# Fitting an antibody to the charged surface of a core-binding domain

Charged surfaces pose a chemical problem: a binder must replace the water around their polar groups while finding enough nonpolar area to pack against. The target here, a core-binding (CB) domain-containing protein from Eubacteriales, presented such a surface across helices and a connecting loop. The binder was an antibody Fv, with its heavy chain (HC) and light chain (LC) each numbered sequentially.

Target: MSNLYEKMKFEMELRGYSQNTKKHYLNHVRLLERFCNKPLEQILSDEIKQYLHHRIKKGVSYSNIDISCNAFKVMFNSVLKRNWSDDIIIRPKY

Starting design: VH: EVQLVESGGGLVQPGGSLRLSCAASGFTLDDYWIHWVRQAPGKGLEWVASINPDSGLTYYADSVKGRFTISADTSKNTAYLQMNSLRAEDTAVYYCARTSEDLEIPNVLEYWGQGTLVTVSS VL: DIQMTQSPSSLSASVGDRVTITCRASQSISDYLAWYQQKPGKAPKLLIYSADSLASGVPSRFSGSRSGTDFTLTISSLQPEDFATYYCQQYYDKPYTFGEGTKVEIK

A model of the two together, with the target as the first chain:
């Protein structure tokens, strides 16, 4: 397992996330890594947008996309320190 | 069980074309990346191209860009490698390979076909 | 491109010997390294992924380790069925690249 996933797990533990939430967030990031076929360190914001667009076209629910966006903010902003804004990672309306 | 079967190899003259097939069984092709890896006789392994059949994303080695095209037909559960403008250095056994189903290692090449030989010679 | 320098190119060893094969990456590849075994006339078989994790069904005498950009495959007690060529592969960045291979011959 990549050191980044352990760091992400640590960040989520600090936030008090349930075991189920942590599992789902980790899996959302793993699916992005598979989609891009490249390490997380090399994934660009445009590739995240492409991934989210692909999932929207496949009919994935708005709430599932929101989970992806939240998981990606933990990995890319909190762990990888990319400081990406909400404009880069789409959020569904509440 | 996961199986990958390559076909379409053969003898071709320089400048010629061939299309390789990678027929998949035991899984749905569009769930996984498919890679082509080649091995020249008596030599090591060289990655050639990759496709995500679901999204259509592709990657190519510089040595084959512009000459080779990887594609997939999910209705036939088959990936293809179209090879144009073939050169002597393209002579190799061509393997197709699939990534692992384990999401913790999504980019590792776990399943391999037995390969098909391409010989480019005058 | 990331070069993978594998050594030795070949070795001979007796059944029961400890065998060590090394790979050096030309830049950081994190843990994104796999080891494959290939027997004559056959496709490669995955042994190790993520530098040190054993693939399913692979005997425990195989192990992998990492120190920076140096990676090691170890066979703790060589068996007759371990006669093969071994390749490392980085999957950190495209193009994916392989080491040149190490042929293991059993005395």
């Amino acid at each position: 397992m990549s050191n980044l996933y352990e760091k992400m797990k640590f960040e989520m533990e600090l936030r008090g996330y349930s075991q189920n939430t942590k599992k789902h967030y980790l899996n959302h990031v793993r699916l992005l890594e598979r989609f891009c076929n490249k390490p997380l360190e090399q994934i660009l914001s445009d590739e995240i947008k492409q991934y989210l667009h692909h999932r929207i076209k496949k009919g994935v629910s708005y709430s599932n996309i929101d989970i992806s966006c939240n998981a990606f903010k933990v990995m890319f902003n909190s762990v990888l320190k990319r400081n990406w804004s909400d404009d880069i990672i789409i959020r569904p309306k509440y | 069980e996961v199986q990958l079967v390559e076909s379409g190899g053969g003898l071709v003259q320089p400048g010629g074309s061939l299309r390789l097939s990678c027929a998949a069984s035991g899984f749905t092709l569009d769930d996984y990346w498919i890679h082509w890896v080649r091995q020249a006789p008596g030599k090591g392994l060289e990655w050639v191209a990759s496709i995500n059949p679901d999204s259509g994303l592709t990657y190519y080695a510089d040595s084959v860009k512009g000459r080779f095209t990887i594609s997939a037909d999910t209705s036939k559960n088959t990936a293809y490698l179209q090879m144009n403008s073939l050169r002597a250095e393209d002579t190799a056994v061509y393997y197709c390979a699939r990534t692992s189903e384990d999401l913790e290692i999504p980019n590792v090449l776990e399943y391999w076909g037995q390969g098909t030989l391409v010989t480019v010679s005058s | 491109d990331i070069q993978m320098t594998q050594s030795p190119s070949s070795l001979s060893a007796s059944v029961g010997d400890r065998v060590t094969i090394t790979c050096r990456a030309s830049q950081s590849i994190s843990d994104y390294l796999a080891w494959y075994q290939q027997k004559p006339g056959k496709a490669p078989k995955l042994l190790i992924y993520s530098a040190d994790s054993l693939a399913s069904g692979v005997p425990s005498r195989f192990s992998g380790s990492r120190s920076g950009t140096d990676f090691t495959l170890t066979i703790s007690s060589l068996q007759p069925e371990d006669f093969a060529t071994y390749y490392c592969q980085q999957y950190y960045d495209k193009p994916y690249t392989f080491g040149e291979g190490t042929k293991v011959e059993i005395k």

All structures and binding effects were computed, and only experiments could confirm them. Each candidate was built from and compared with the reference, the best design up to that point.

## Contacts along the target helix and adjoining loop

The first candidate changed P to R at HC position 106 and N to K at HC 107. The proline had packed against target E33 and R34, and the asparagine had hydrogen-bonded to target N37. It ranked far worse, with no reliable binding pose. Added positive charge near target R34 and K38 may have been unfavorable.

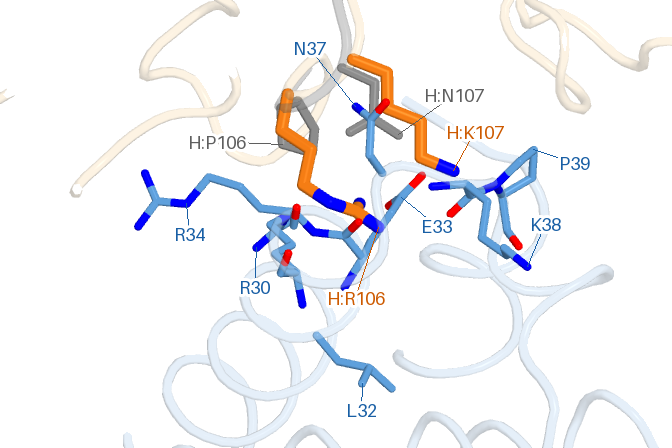
HC P to R at 106 and N to K at 107, overlaid on the reference pose near target E33, R34 and N37, with old side chains gray, new ones orange and target residues blue. Only one of the repeated predictions is pictured each time, with dashes for its possible hydrogen bonds; some don't hold up in repeat predictions, and the text doesn't count them.

Next came D to S at HC 31, which had grazed target R34, and E to F at HC 104, which had formed a salt bridge with target R30. The predicted effect was strongly negative, and the binding geometry was uncertain. Removing acids beside arginines plausibly cost electrostatic attraction.

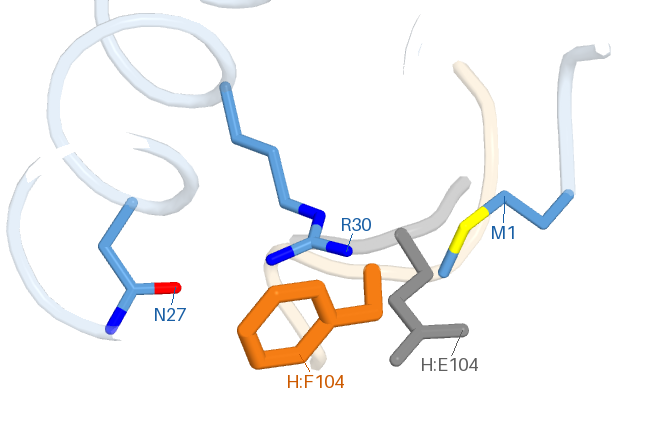
HC E to F at 104, overlaid on the reference pose near target N27 and R30.

Another candidate changed P to N at HC 106 and N to E at HC 107, the positions against target E33, R34 and N37. It was predicted to bind much more weakly and yielded no dependable pose. Both charges had now fared poorly at 107, perhaps because they were hard to bury, although the proline was also replaced each time.

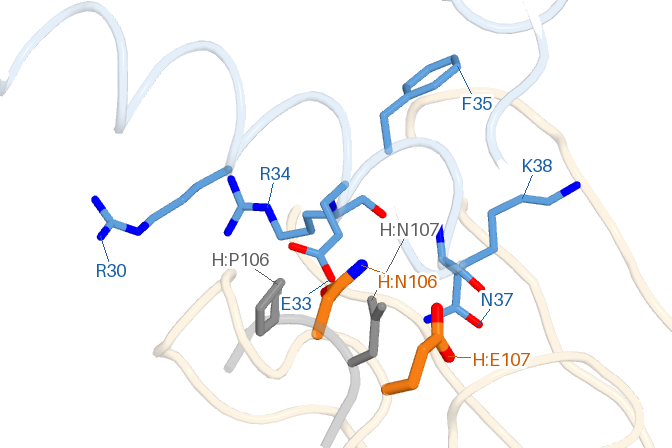
HC P to N at 106 and N to E at 107, overlaid on the reference pose near target E33, R34 and N37.

Y to N at LC 32 accompanied K to P at LC 94. The tyrosine had rested on target P39, and the lysine had hydrogen-bonded to the backbone and side chain of target N37. The pair was predicted to diminish binding sharply, with no trustworthy pose. Asparagine offers little packing surface and proline cannot donate hydrogen bonds, so either could have been responsible.

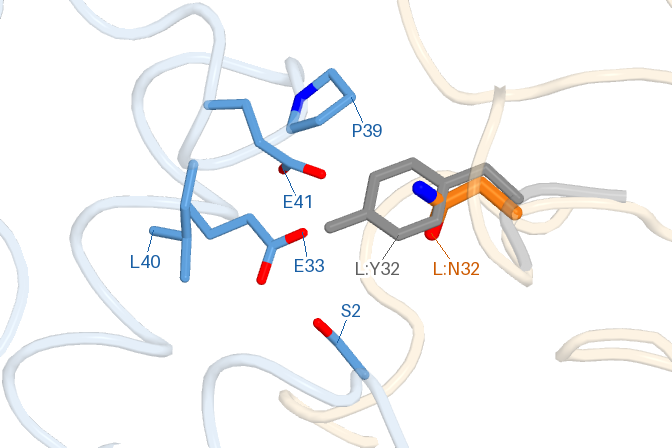
LC Y to N at 32, overlaid on the reference pose near target P39 and E41.

Y to L at HC 59 was paired with L to N at HC 103. The tyrosine had bonded to the target C36 backbone, while the leucine had lain against target R30, L31 and R34. This candidate ranked much worse and could not be placed confidently. It probably sacrificed both a hydrogen bond and nonpolar packing.

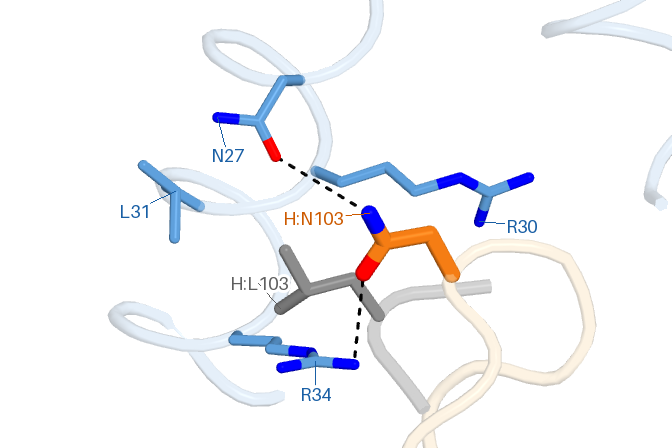
HC L to N at 103, beside target R30, L31 and R34.

W to Q at HC 33 came with P to F at HC 106, the proline against target E33 and R34. The tryptophan had covered target R34, F35 and N37 and bonded to the R34 backbone. A far weaker binder was expected, and its pose was unresolved. Glutamine likely could not replace the broad indole ring, though the bulky phenylalanine may also have interfered.

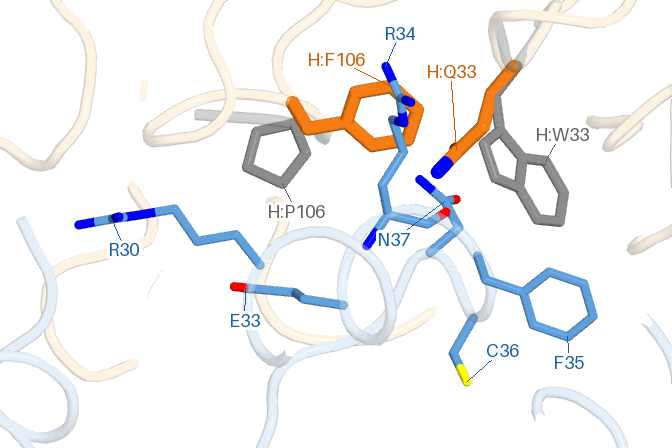
HC W to Q at 33 and P to F at 106, overlaid on the reference pose near target E33, R34 and F35.

## HC acids facing basic target residues

D to T at HC 31, at the edge of target R34, was combined with D to Q at HC 54, which had hydrogen-bonded to target H54 and formed a salt bridge with K58. The candidate ranked worse and lacked a convincing pose. Neutral glutamine cannot form that salt bridge, which may explain part of the decline.

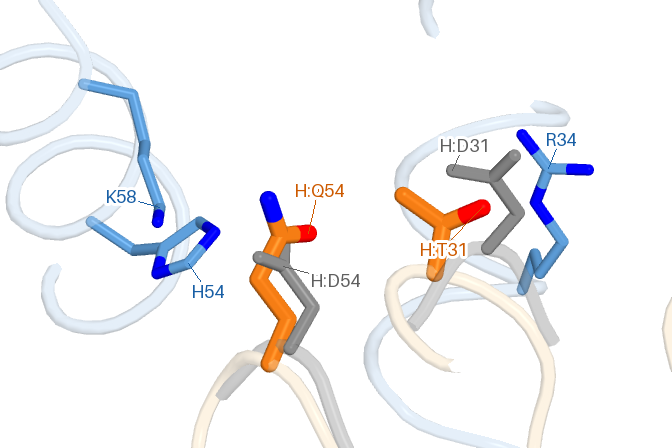
HC D to T at 31 and D to Q at 54, beside target R34, H54 and K58.

Y to N at HC 59 and E to N at HC 104 replaced the partners of the target C36 backbone and R30, respectively. The predicted effect was strongly negative, with no credible pose. Like leucine earlier, asparagine at 59 may have been too short to reach the backbone, but the lost acid confounded that interpretation.

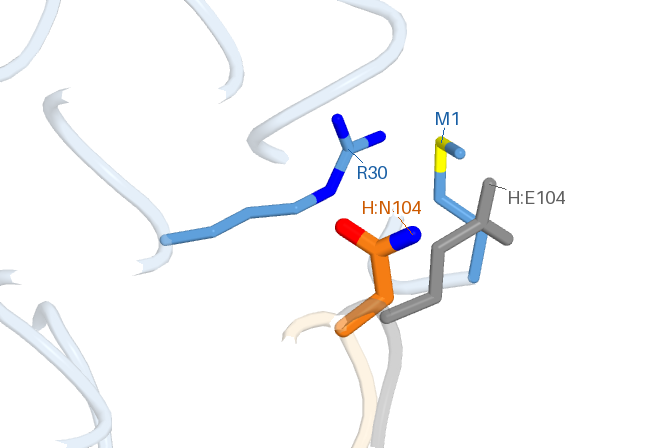
HC E to N at 104, overlaid on the reference pose near target M1 and R30.

## Around target P39, E41 and Q42

Y to F was introduced at both HC 32 and LC 92. The former had only brushed target R34; the latter had packed on target P39 and Q42 and bonded to Q42 through its own backbone. This candidate ranked better and became the reference. HC F32 made no persistent contact, while LC F92 packed on Q42. LC Y32 gained contact with target E41, and HC N107 with target K38. Shedding the hydroxyls may have let the loops settle closer.

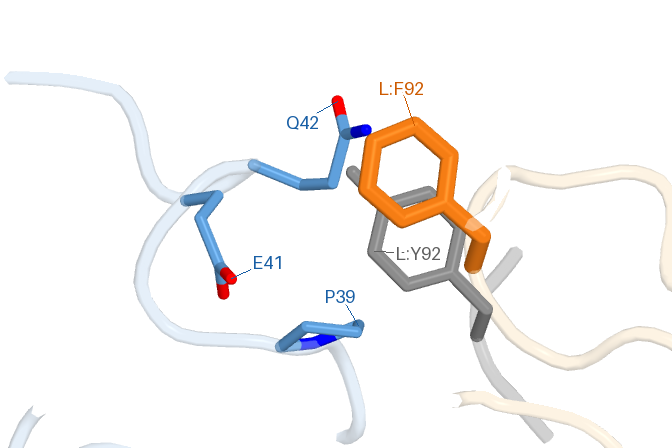
LC Y to F at 92, beside target P39, E41 and Q42.

Y to I at LC 32 was then tested with D to L at LC 93. The tyrosine had packed on target P39 and E41 and hydrogen-bonded to E41, and the aspartate had touched target Q42. Binding was predicted to be much weaker, and no pose was well supported. Both replacements tried at LC 32 lacked its ring and hydroxyl, suggesting that these mattered, though neither was tested alone.

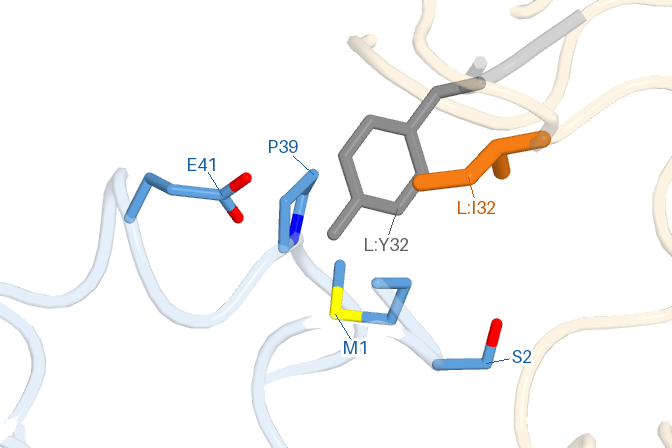
LC Y to I at 32, beside target P39 and E41.

N to L at HC 107 was joined by D to G at LC 31. The asparagine had packed against and hydrogen-bonded to target N37 and K38; the aspartate had no lasting contact. The pair was predicted to boost binding and was carried forward. HC L107 packed against target E33, N37, K38 and P39, while LC G31 still made no stable contact. Uncharged packing apparently suited 107, although glycine could have helped indirectly.

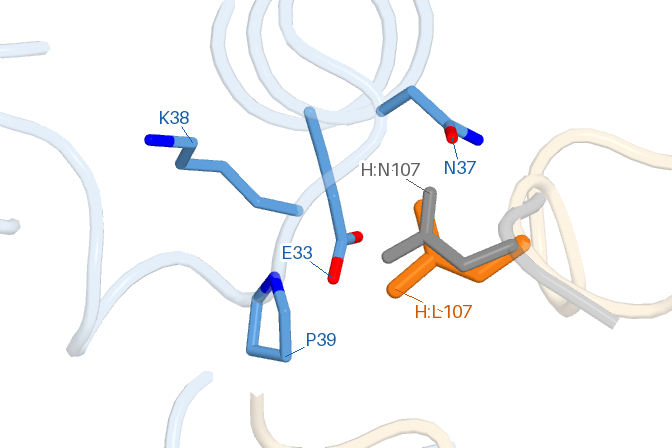
HC N to L at 107, beside target E33, N37, K38 and P39.

## The HC loops and the margins of the site

E to R at HC 104 accompanied P to Q at HC 106. In this reference the glutamate only packed on target R30, and the proline still lay against target E33 and R34. The candidate was predicted to bind more tightly and became the reference. HC R104 scarcely reached R30, whereas HC Q106 bonded to the R30 backbone and packed on E33. LC K94 lost its bond to the target N37 side chain. Glutamine may have offered a reach and polarity that arginine, asparagine and phenylalanine lacked, though the accompanying changes differed. An acid at 104 was evidently dispensable in this background.

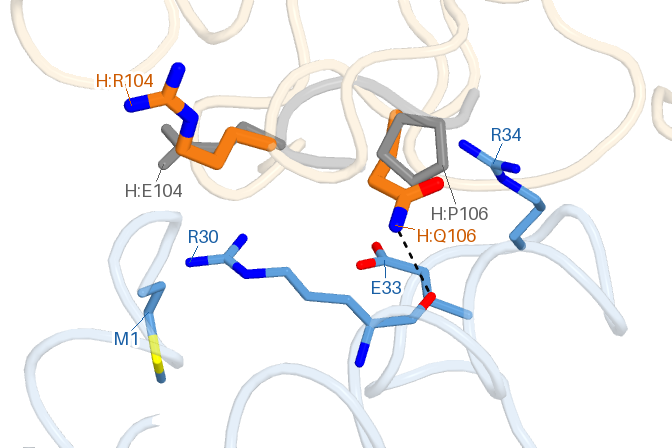
HC E to R at 104 and P to Q at 106, beside target R30, E33 and R34.

S to T at HC 100 came with S to Y at LC 30. The HC serine had bonded through its backbone to target R34, and the LC serine had skimmed target M1 and E41. The candidate ranked far worse. LC Y30 packed on M1 and LC F92 on target P39, but HC T100 lost steady contact and HC W33 lost a bond to the target F35 backbone. The added bulk may have shifted the interface.

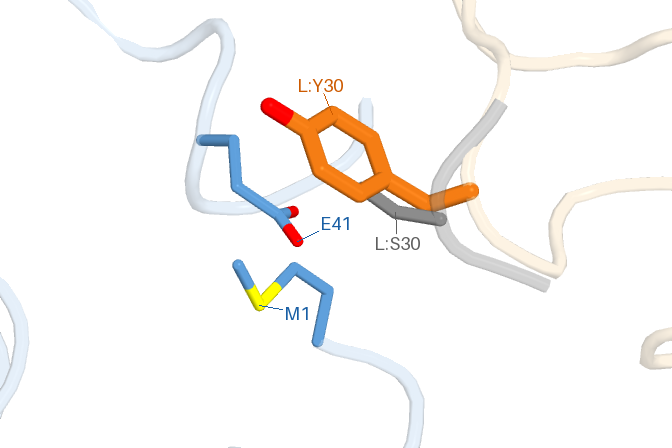
LC S to Y at 30, beside target M1 and E41.

D to E at HC 54, the partner of target H54 and K58, was paired with S to G at HC 100, the partner of target R34. The ranking was essentially unchanged, so the reference stayed. HC E54 kept the H54 bond without the salt bridge, and HC G100 made no steady contact. HC L103 traded target L31 and R34 for Y5, HC Q106 left target E33, and HC W33 and N52 gained contacts with target C36 and F35, respectively. Gains seemingly offset losses, so the lost bond at 100 was probably insufficient to explain the threonine candidate's decline.

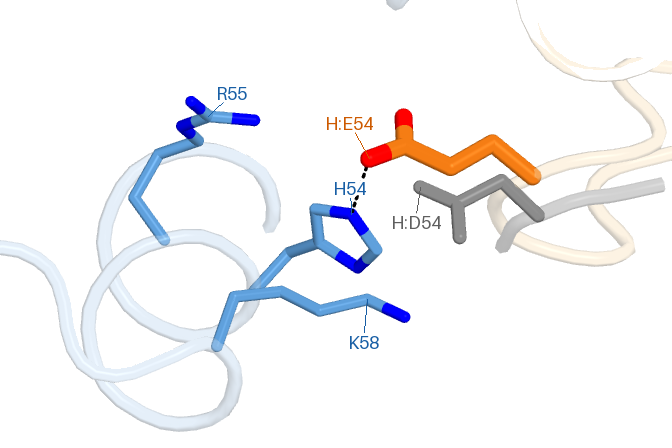
HC D to E at 54, beside target H54 and K58.

W to Y at HC 33 was combined with G to Q at LC 31. The tryptophan had bonded to the backbone of target R34 and F35 and packed on F35 and N37; the glycine had no regular contact. The predicted effect was strongly negative. HC Y33 retained everything but the R34 bond, and LC Q31 grazed target M1 and S2. HC Y59 lost its bond to target C36 and HC L103 its packing on target L31, while contacts around target E33 rearranged. The smaller ring may have seated the neighboring loops less well.

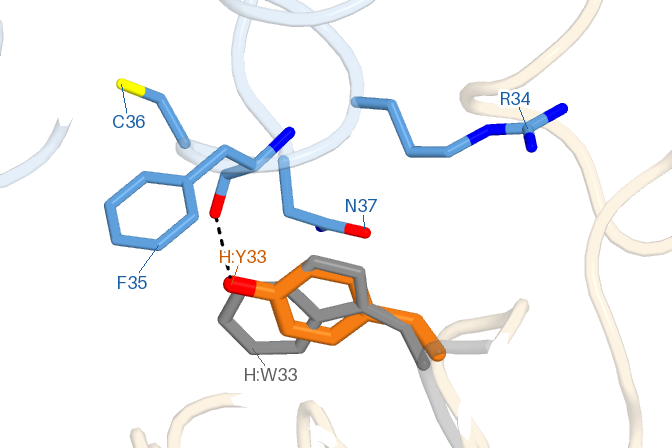
HC W to Y at 33, beside target R34, F35 and N37.

## What the target favored

The best design carried HC F32, R104, Q106 and L107 with LC G31 and F92. It ranked far better than the start and had a confidently predicted interface.

Final design: VH: EVQLVESGGGLVQPGGSLRLSCAASGFTLDDFWIHWVRQAPGKGLEWVASINPDSGLTYYADSVKGRFTISADTSKNTAYLQMNSLRAEDTAVYYCARTSEDLRIQLVLEYWGQGTLVTVSS VL: DIQMTQSPSSLSASVGDRVTITCRASQSISGYLAWYQQKPGKAPKLLIYSADSLASGVPSRFSGSRSGTDFTLTISSLQPEDFATYYCQQYFDKPYTFGEGTKVEIK

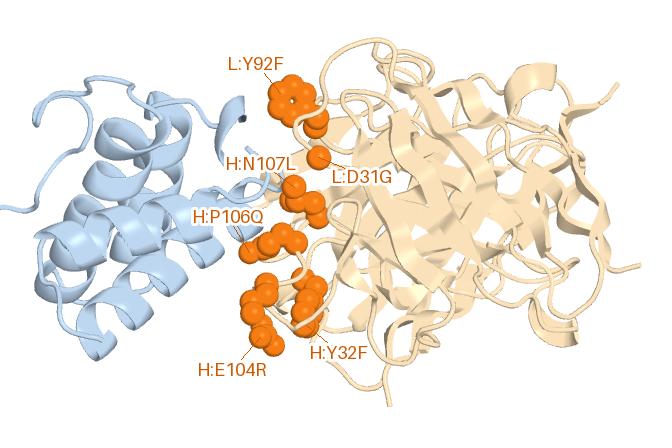
The final complex, with the target pale blue, the binder pale orange and changed side chains as orange spheres.

The predictions favored hydrogen bonds to the target backbone, surrounded by close packing. Tryptophan at HC 33, tyrosine at HC 59, LC K94 and LC Y96 engaged the backbone from target R34 to N37. Leucines at HC 103 and 107 covered the nonpolar parts of the target helix and loop, and glutamine at HC 106 reached the target R30 backbone. Tyrosine at LC 32 and phenylalanine at LC 92 suited the target P39 to Q42 region, while an acid at HC 54 suited target H54 and K58.

The predictions argued against smaller residues at HC 33, HC 59 or LC 32, charge at HC 107, and added bulk at HC 100 or LC 30 and 31. Because every change was tested in a pair, these preferences remained inferences.